Student: The target is the bacterial small ribosomal subunit protein uS17: MADNSLNKQKHGVITGTVVSDKMNQTRVVEVKSRKTHPKYKKIYTVSKRFKVHDPKNSSHLGDTVAFIPSKPFSKTKKFIIVTK
The starting antibody Fv, with its heavy chain (HC) and light chain (LC) each numbered sequentially, is: VH: QVQLPESGPRLVKPSETLSLTCSVSGESDDDRLYSYTWIRQHPGKGLEWIGNIYLVGYAYYSPSLKTRLTISIDTSKNQFYLRLNSATAADTAVYYCARWGIPLLPSSSSKDYEAVWGQGTTVTVSS VL: DIVMTQSPLSLPVTPGEPASISCRSSQSVVNSDGNNWLDWYLQKPGQSPQLLIYLASNRYSGVPDRFSGSGSGTYFTLKISRVEAEDVGVYYCMQDLYYPPTFGQGTKVEIK

Folding the sequences together gives this model.
């Protein structure tokens, strides 16, 4: 799955849904996008999950959130939540 | 209505820090994501985006200014700030602050695409 | 950085006649959902910029319907169907899909 499948907004802001809030200052956010299969021309859904820094623990399971690329917090956490 | 007056010294000596404050007043939508943005315009020239900050406190900077630039926000005062270190005459410009809405979901509605600018302040870097 | 190139840079107009400004980006400003993240601004003399058009073709609140935007991908056009005296100023296109956001160099519209 390519990064160009992401549903980006202004300044490369990415939106998704929180699917885990179990970790301190970390959320798992799922981003879904639609793709057309190149051979069959049918639309299908692709999803990708991101570990996202939430410094205030302000987002919760099921929330729609926005996040942006950031300096790495770890090997797998390179994004920060910008929604309050 | 939303207003974003810029304030700070209008004359800055070379090598000193250019410091500006943007005071945000008026209505805001708690459910809307805002980018708090600095833009400048050199005399007789076009617009140059120089950086922004989100309420979480994370900032992006223009690549050409990144090494000298700090943008910060104080949500308790509804203010955000520009600091540009080691000023030179090339930093002489009109400086604007702005609040830009960023929609969380795709939308064609104009209220999700707010773009409010301050009136601008001229900063001259000269000995 | 994405370079935004406007044409013409200077546009003298007669009131009541149409005007057209083009903007070309050095790469596509379409995101994965098909939206063109291309805005148009007007900076009237002595004023700060004001948003006219967002997402290439949508008029911002309060903008007269004589302004229209069109285009896709890398080429965009702003049209004024009948220019009025209050329309003078410098027009800028801007992309802010990719970091850093970038403006065109401006098109100065003035009454001849």
């Amino acid at each position: 799955m390519a990064d160009n499948s992401l549903n980006k907004q202004k300044h490369g802001v990415i939106t998704g849904t929180v699917v885990s809030d179990k970790m301190n200052q970390t959320r798992v956010v799922e981003v879904k996008s639609r793709k057309t299969h190149p051979k069959y021309k049918k639309i299908y859904t692709v999803s990708k999950r991101f570990k996202v820094h939430d410094p205030k623990n302000s987002s919760h399971l099921g929330d729609t959130v926005a996040f942006i690329p950031s300096k790495p917090f770890s090997k797998t956490k390179k994004f920060i939540i910008v929604t309050k | 209505q939303v207003q974003l007056p810029e304030s700070g010294p209008r004359l800055v000596k070379p090598s000193e820090t250019l410091s500006l404050t943007c005071s945000v007043s008026g209505e805001s939508d708690d459910d809307r994501l805002y980018s708090y943005t600095w833009i400048r315009q050199h005399p007789g020239k076009g617009l140059e985006w120089i950086g922004n900050i989100y309420l979480v406190g994370y900032a992006y900077y223009s690549p050409s200014l990144k090494t000298r630039l700090t943008i910060s926000i104080d949500t308790s005062k509804n203010q955000f700030y520009l600091r540009l270190n080691s000023a030179t005459a090339a930093d002489t410009a009109v400086y604007y602050c702005a609040r830009w809405g960023i929609p969380l979901l795709p939308s064609s509605s104009s209220k999700d695409y707010e773009a409010v600018w301050g009136q601008g302040t001229t900063v001259t870097v000269s000995s | 950085d994405i370079v935004m190139t406007q044409s013409p840079l200077s546009l003298p107009v007669t009131p009541g006649e149409p005007a057209s400004i083009s903007c070309r980006s050095s790469q596509s400003v379409v995101n994965s959902d098909g939206n063109n993240w291309l805005d148009w601004y007007l900076q009237k003399p002595g004023q700060s910029p004001q948003l006219l058009i967002y997402l290439a073709s949508n008029r911002y609140s309060g903008v007269p319907d004589r302004f229209s935007g069109s285009g896709s991908g890398t080429y965009f056009t702003l049209k004024i169907s009948r220019v009025e005296a209050e329309d003078v100023g410098v027009y800028y296109c801007m992309q802010d899909l990719y970091y850093p956001p970038t403006f065109g160099q401006g098109t100065k519209v003035e009454i001849k």
All structures and binding effects here are computed predictions rather than laboratory measurements.

Is the HC G101→L mutant predicted to be a weaker or stronger partner for the target?

Tutor: Weaker, it appears. This CDR-H3 glycine only grazes target K10, and with leucine no reliable binding pose emerges. So slight a contact explains little; the loop may need glycine's small size or backbone freedom.

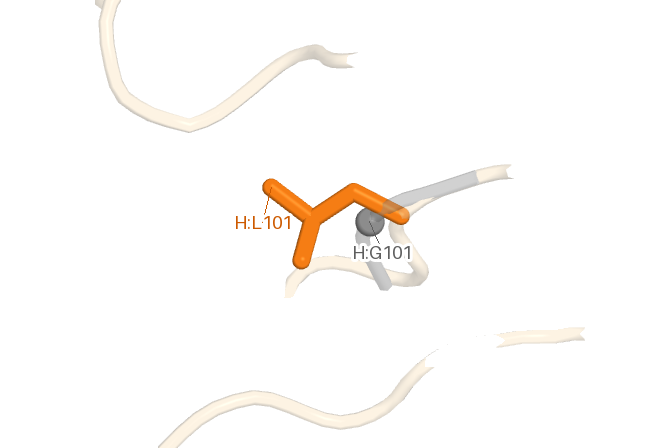
HC G101→L, with the old side chain gray and the new one orange; target residues, blue in close-ups, are too distant to appear here. Throughout, dashed lines are the polar contacts of just the one model drawn; the text counts only contacts that most of the models share.

Student: Is predicted binding preserved, improved, or reduced following HC Y58→V?

Tutor: Reduced, and sharply. In CDR-H2, the tyrosine lies against target I68, S70 and I80 and hydrogen-bonds to the backbone of K71. The mutant cannot be placed with confidence. Valine is hydrophobic too, but probably too short to cover that surface.

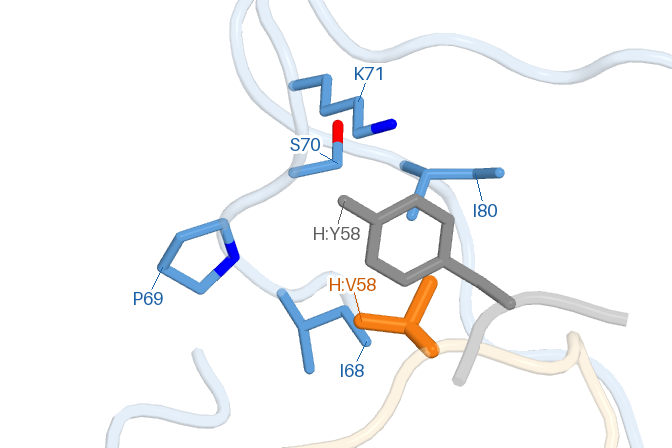
HC Y58→V beside target I68, S70, K71 and I80.

Student: True or false: HC I102→L makes the antibody a weaker binder in the predictions.

Tutor: True, it becomes far weaker. The CDR-H3 isoleucine rests against target K10 and V13, while leucine leaves the pose uncertain. The two are the same size, so branching close to the backbone may be what suits this spot.

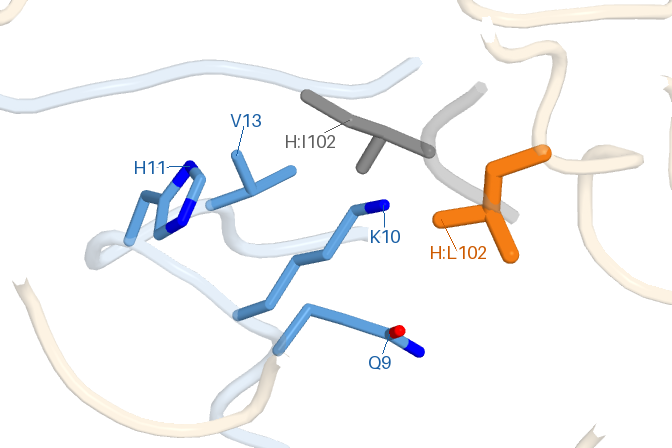
HC I102→L near target K10, H11 and V13.

Student: Do HC Y54→D, L55→E and Y58→L together give a weaker or stronger predicted partner?

Tutor: Much weaker, with no dependable pose. In the original CDR-H2, HC Y54 covers target I68 and V82, HC L55 brushes target K84, and HC Y58 spans target I68, S70 and I80. Removing both rings and adding acids probably suits this hydrophobic patch poorly, though no single mutation can be blamed.

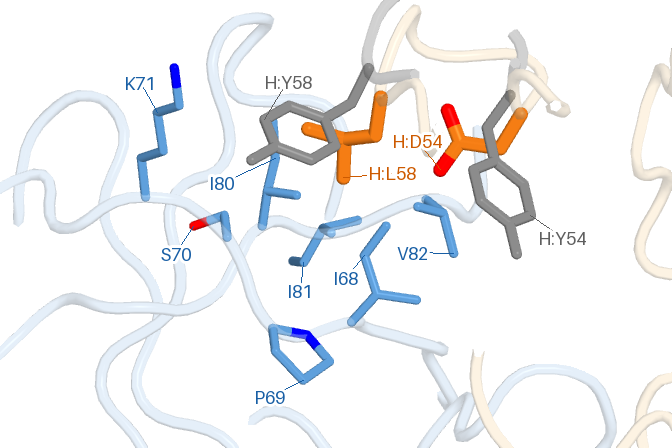
HC Y54→D and Y58→L laid onto the earlier design's pose, near target I68, S70, I80 and V82.

Student: What happens to predicted binding following HC L104→R?

Tutor: It falls steeply. This CDR-H3 leucine makes only light contact with target T15, A66 and T83, yet the arginine mutant has no convincing pose. Those contacts hardly account for the drop, but an added positive charge may be unwelcome on such a lysine-rich target.

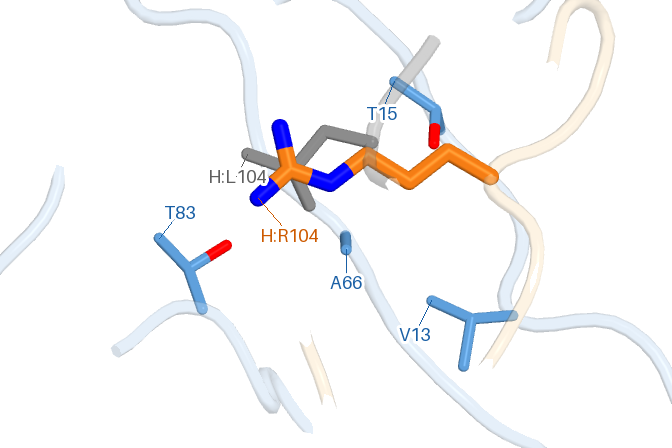
HC L104→R near target V13, T15, A66 and T83.

Student: True or false: combining HC Y58→D with LC D96→K and L97→I weakens predicted binding.

Tutor: True, by a wide margin, and the pose is unresolved. Besides the HC Y58 ring, the mutant gives up LC D96 in CDR-L3, which forms a salt bridge with target K10 and a backbone hydrogen bond with target H11. Lysine there could repel K10. LC L97 only skims target K8, Q9, H11 and G12. Each mutation's share is unknown.

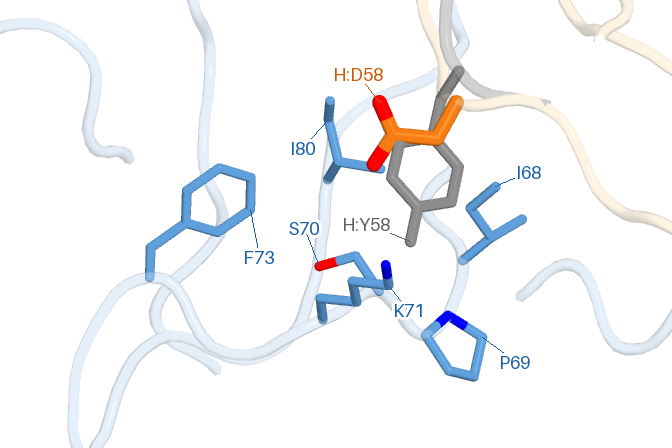
HC Y58→D laid onto the earlier design's pose, near target I68, S70, K71 and I80.

Student: Is the HC Y60→Q mutant a weaker or stronger partner in the model?

Tutor: Far stronger, it appears, and it becomes the running best. The CDR-H2 tyrosine touches target I68 and hydrogen-bonds to the backbone of P69; glutamine keeps only the I68 contact. Elsewhere, HC N52 gains a hydrogen bond to target H11, HC S35 meets H11 too, and HC L33 reaches target T83.

There are losses as well: HC V56 leaves target I80, and the hydrogen bonds from HC Y58 to target K71 and from LC S32 to target L6 disappear. Perhaps the slimmer side chain lets the whole interface settle more favorably around H11.

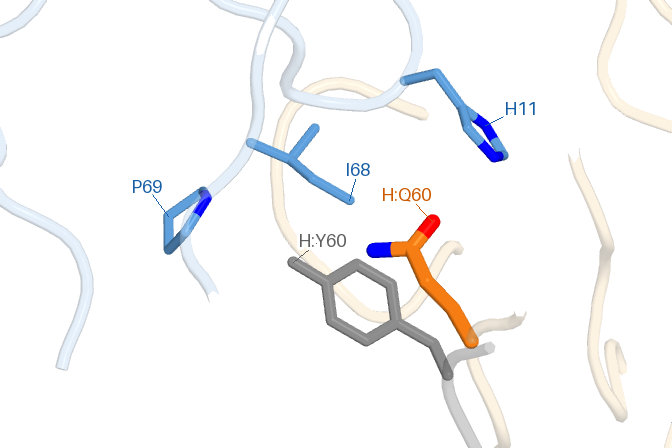
HC Y60→Q near target H11, I68 and P69.

Student: With HC Q60 carried forward, is predicted binding preserved, improved, or reduced following LC P101→L?

Tutor: Greatly reduced. The CDR-L3 proline only just reaches target H11, and leucine yields no trustworthy pose. Proline's rigidity may matter more than that contact, by shaping the loop that carries LC D96.

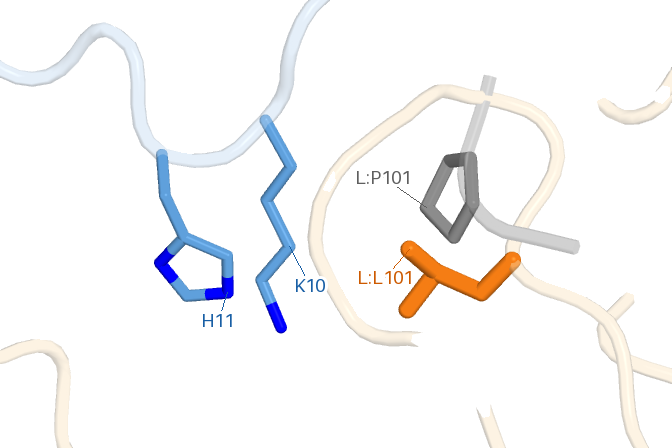
LC P101→L near target K10 and H11.

Student: True or false: HC L104→T and Y113→V with LC L97→V make a weaker predicted binder.

Tutor: True, much weaker, and its placement is uncertain. In the running best, HC L104 touches target T83 and hydrogen-bonds through its backbone to target T15. LC L97 lies along target K8 and Q9, with a backbone hydrogen bond to G12. HC Y113 has no consistent target contact. Smaller side chains might loosen the fit or reshape the loops, but their effects cannot be separated.

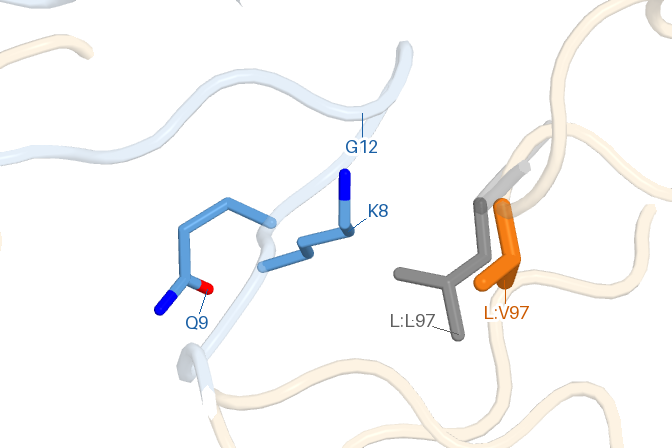
LC L97→V laid onto the earlier design's pose, near target K8, Q9 and G12.

Student: Does HC L104→P with LC L97→F and Y98→L give a weaker or stronger predicted partner?

Tutor: Far weaker, it appears, with no clear pose. Proline lacks a backbone NH and restricts the loop, which could disturb the bond from HC position 104 to target T15. LC L97 and Y98 both contact target K8, so CDR-L3's fit may suffer too.

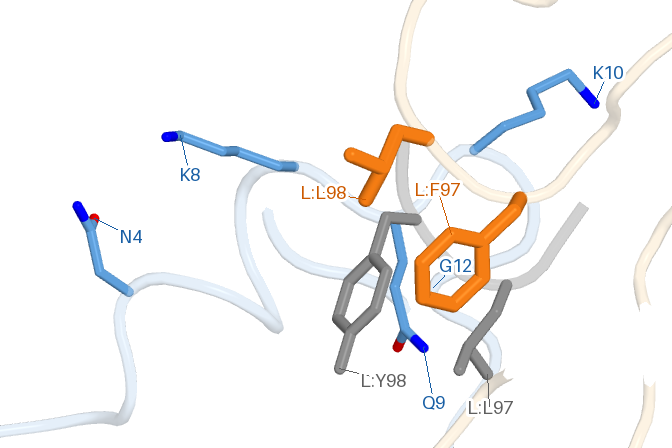
LC L97→F and Y98→L near target K8, Q9, K10 and G12.

Student: How does predicted binding fare following LC L97→K alone?

Tutor: It is heavily reduced, and the model cannot settle on a pose. The leucine sits against target K8 and Q9, so a lysine here plausibly brings like charges together.

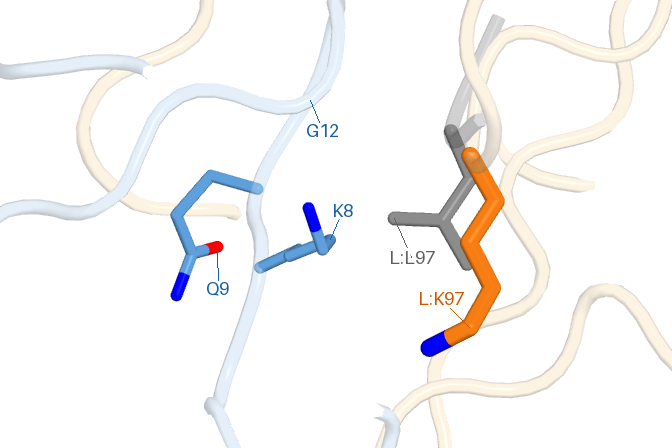
LC L97→K laid onto the earlier design's pose, near target K8, Q9 and G12.

Student: True or false: HC G101→K weakens binding in the predictions.

Tutor: True, severely. The glycine still only grazes target K10, and lysine gives no reliable pose. Charge may contribute, but uncharged leucine also does worse here, which points to a need for space or flexibility.

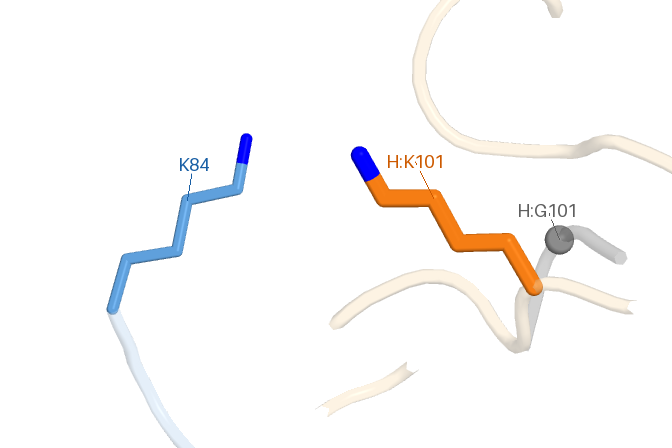
HC G101→K with target K84.

Student: Is the mutant with HC Y54→E and LC D96→S and Y98→S predicted to be weaker or stronger?

Tutor: Much weaker, and it cannot be confidently positioned. HC Y54 now contacts target H11 as well as I68 and V82. LC D96 pairs with target K10 and hydrogen-bonds to H11, while LC Y98 leans on target K8. Losing two rings and a salt bridge at once probably removes too much support.

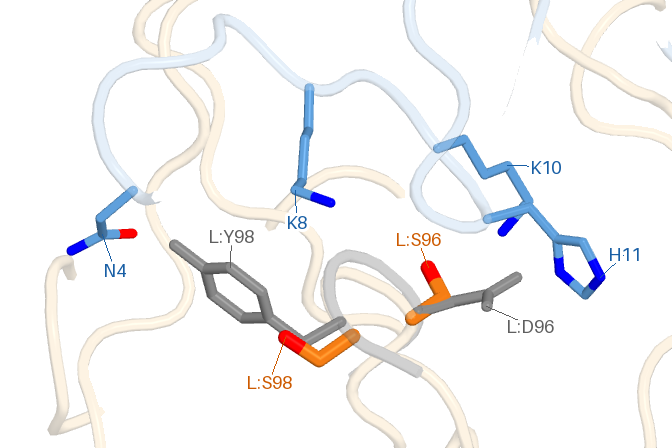
LC D96→S and Y98→S laid onto the earlier design's pose, near target K8, K10 and H11.

Student: Is predicted binding preserved, improved, or reduced following HC D31→Q with LC S32→Y and L97→Y?

Tutor: Improved, and all three carry forward into the new running best. In CDR-L1, LC S32 hydrogen-bonds to target N7. Tyrosine keeps the backbone bond to N7, lies along target S5, L6 and N7, and hydrogen-bonds to the backbone of N4. LC Y97 retains the contact with target K8 but loses those with Q9 and G12. In CDR-H1, HC Q31 brushes target K84, where aspartate had no steady contact.

Elsewhere, HC L105 gains contact with target T15, LC N31 with target N7, and LC D96 with more of target K10. Broader coverage of the target's N-terminal loop is a plausible reason for the gain, but no mutation is tested alone.

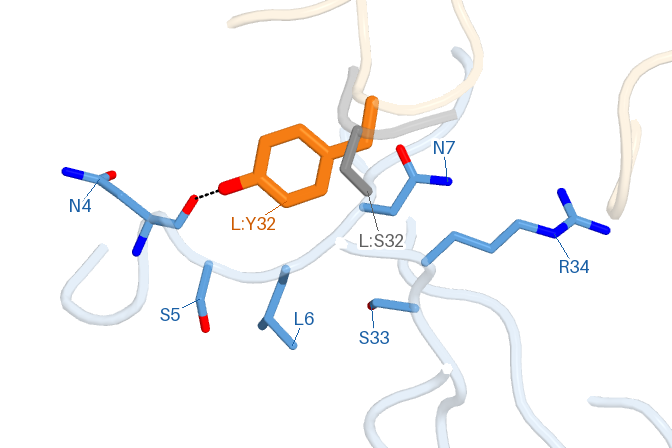
LC S32→Y beside target N4, S5, L6, N7 and R34.

Student: True or false: LC D33→F makes that design a weaker predicted binder.

Tutor: True, it becomes weaker. The CDR-L1 aspartate hydrogen-bonds to target N7 and forms a salt bridge with target R34. Phenylalanine touches both but can make neither bond. LC Y32 gains contact with target R34, while LC N31 loses its hydrogen bond to target Q9 and its packing against N7, and HC L105 leaves target T15. The added bulk apparently does not repay the lost polar bonds.

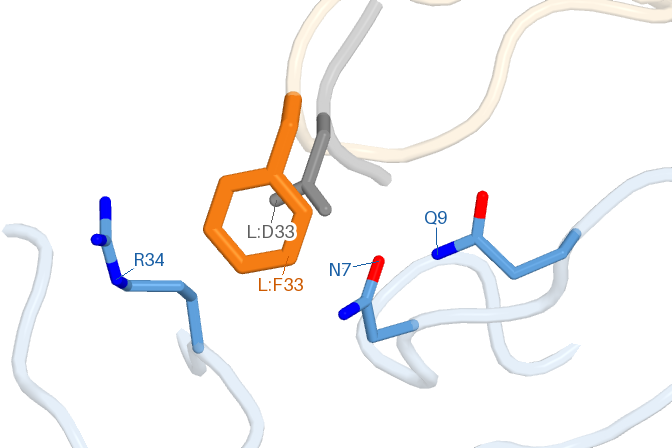
LC D33→F near target N7, Q9 and R34.

Student: Does HC Y58→T with LC Y32→S and W37→Y make a weaker or stronger partner in the predictions?

Tutor: Far weaker, it appears. HC T58 keeps target I68 and gains V82, but loses S70 and I80. LC S32 only skims target S5, N7 and R34, giving up the tyrosine's hydrogen bonds. LC Y37, in CDR-L1, keeps tryptophan's contacts with target Q9 and K10 and adds a hydrogen bond to Q9.

HC N52 and Y54 also let go of target H11, and LC N31 loses its bond to target Q9. Shrinking side chains on both sides of the interface may loosen its center.

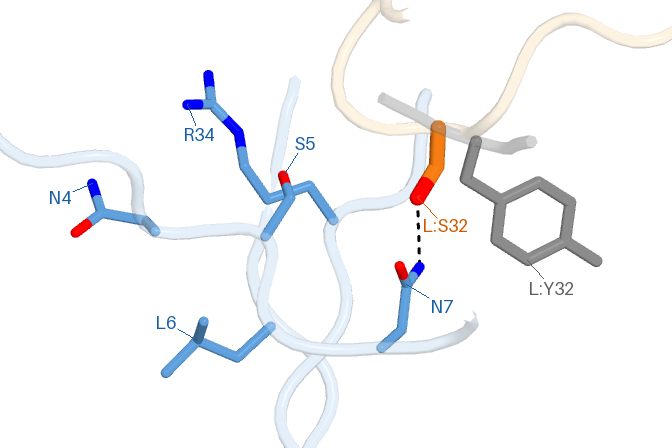
LC Y32→S near target N4, S5, L6, N7 and R34.

Student: Which design comes out best overall?

Tutor: The one with HC D31→Q and Y60→Q and LC S32→Y and L97→Y. It is predicted to bind far better than the start, with moderate confidence in the modelled interface.

Its sequence is: VH: QVQLPESGPRLVKPSETLSLTCSVSGESDDQRLYSYTWIRQHPGKGLEWIGNIYLVGYAQYSPSLKTRLTISIDTSKNQFYLRLNSATAADTAVYYCARWGIPLLPSSSSKDYEAVWGQGTTVTVSS VL: DIVMTQSPLSLPVTPGEPASISCRSSQSVVNYDGNNWLDWYLQKPGQSPQLLIYLASNRYSGVPDRFSGSGSGTYFTLKISRVEAEDVGVYYCMQDYYYPPTFGQGTKVEIK

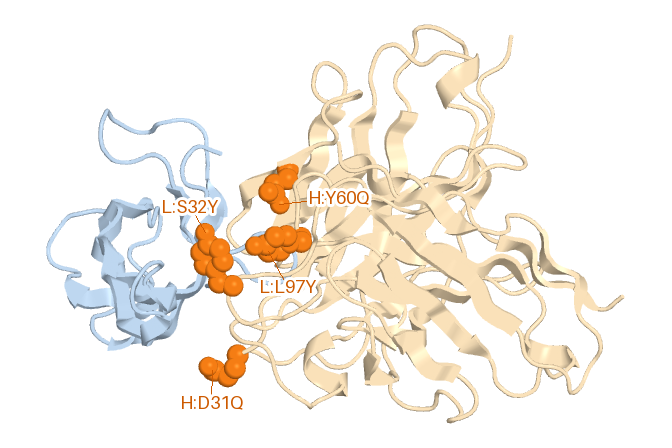
The final complex, with the target pale blue, the binder pale orange and the side chains that differ from the start as orange spheres.

Student: What does this target want from a binder?

Tutor: The predictions favor aromatic rings at HC 54 and 58 over the target's hydrophobic I68, I80 and V82, with glutamine rather than tyrosine at HC 60. Around target K10 and H11, they favor an acid at LC 96, hydrogen bonding from HC N52, and isoleucine at HC 102. Along the target's N-terminal loop, they favor aspartate at LC 33, which also pairs with target R34, and tyrosines at LC 32 and 97, though the evidence for those tyrosines comes only from combined mutations.

They also favor keeping HC G101 and LC P101, probably for loop shape, and HC L104 beside target T15 and T83. They disfavor adding positive charge near this basic surface, shrinking the CDR-H2 rings at HC 54 and 58, and trading a salt bridge for hydrophobic bulk.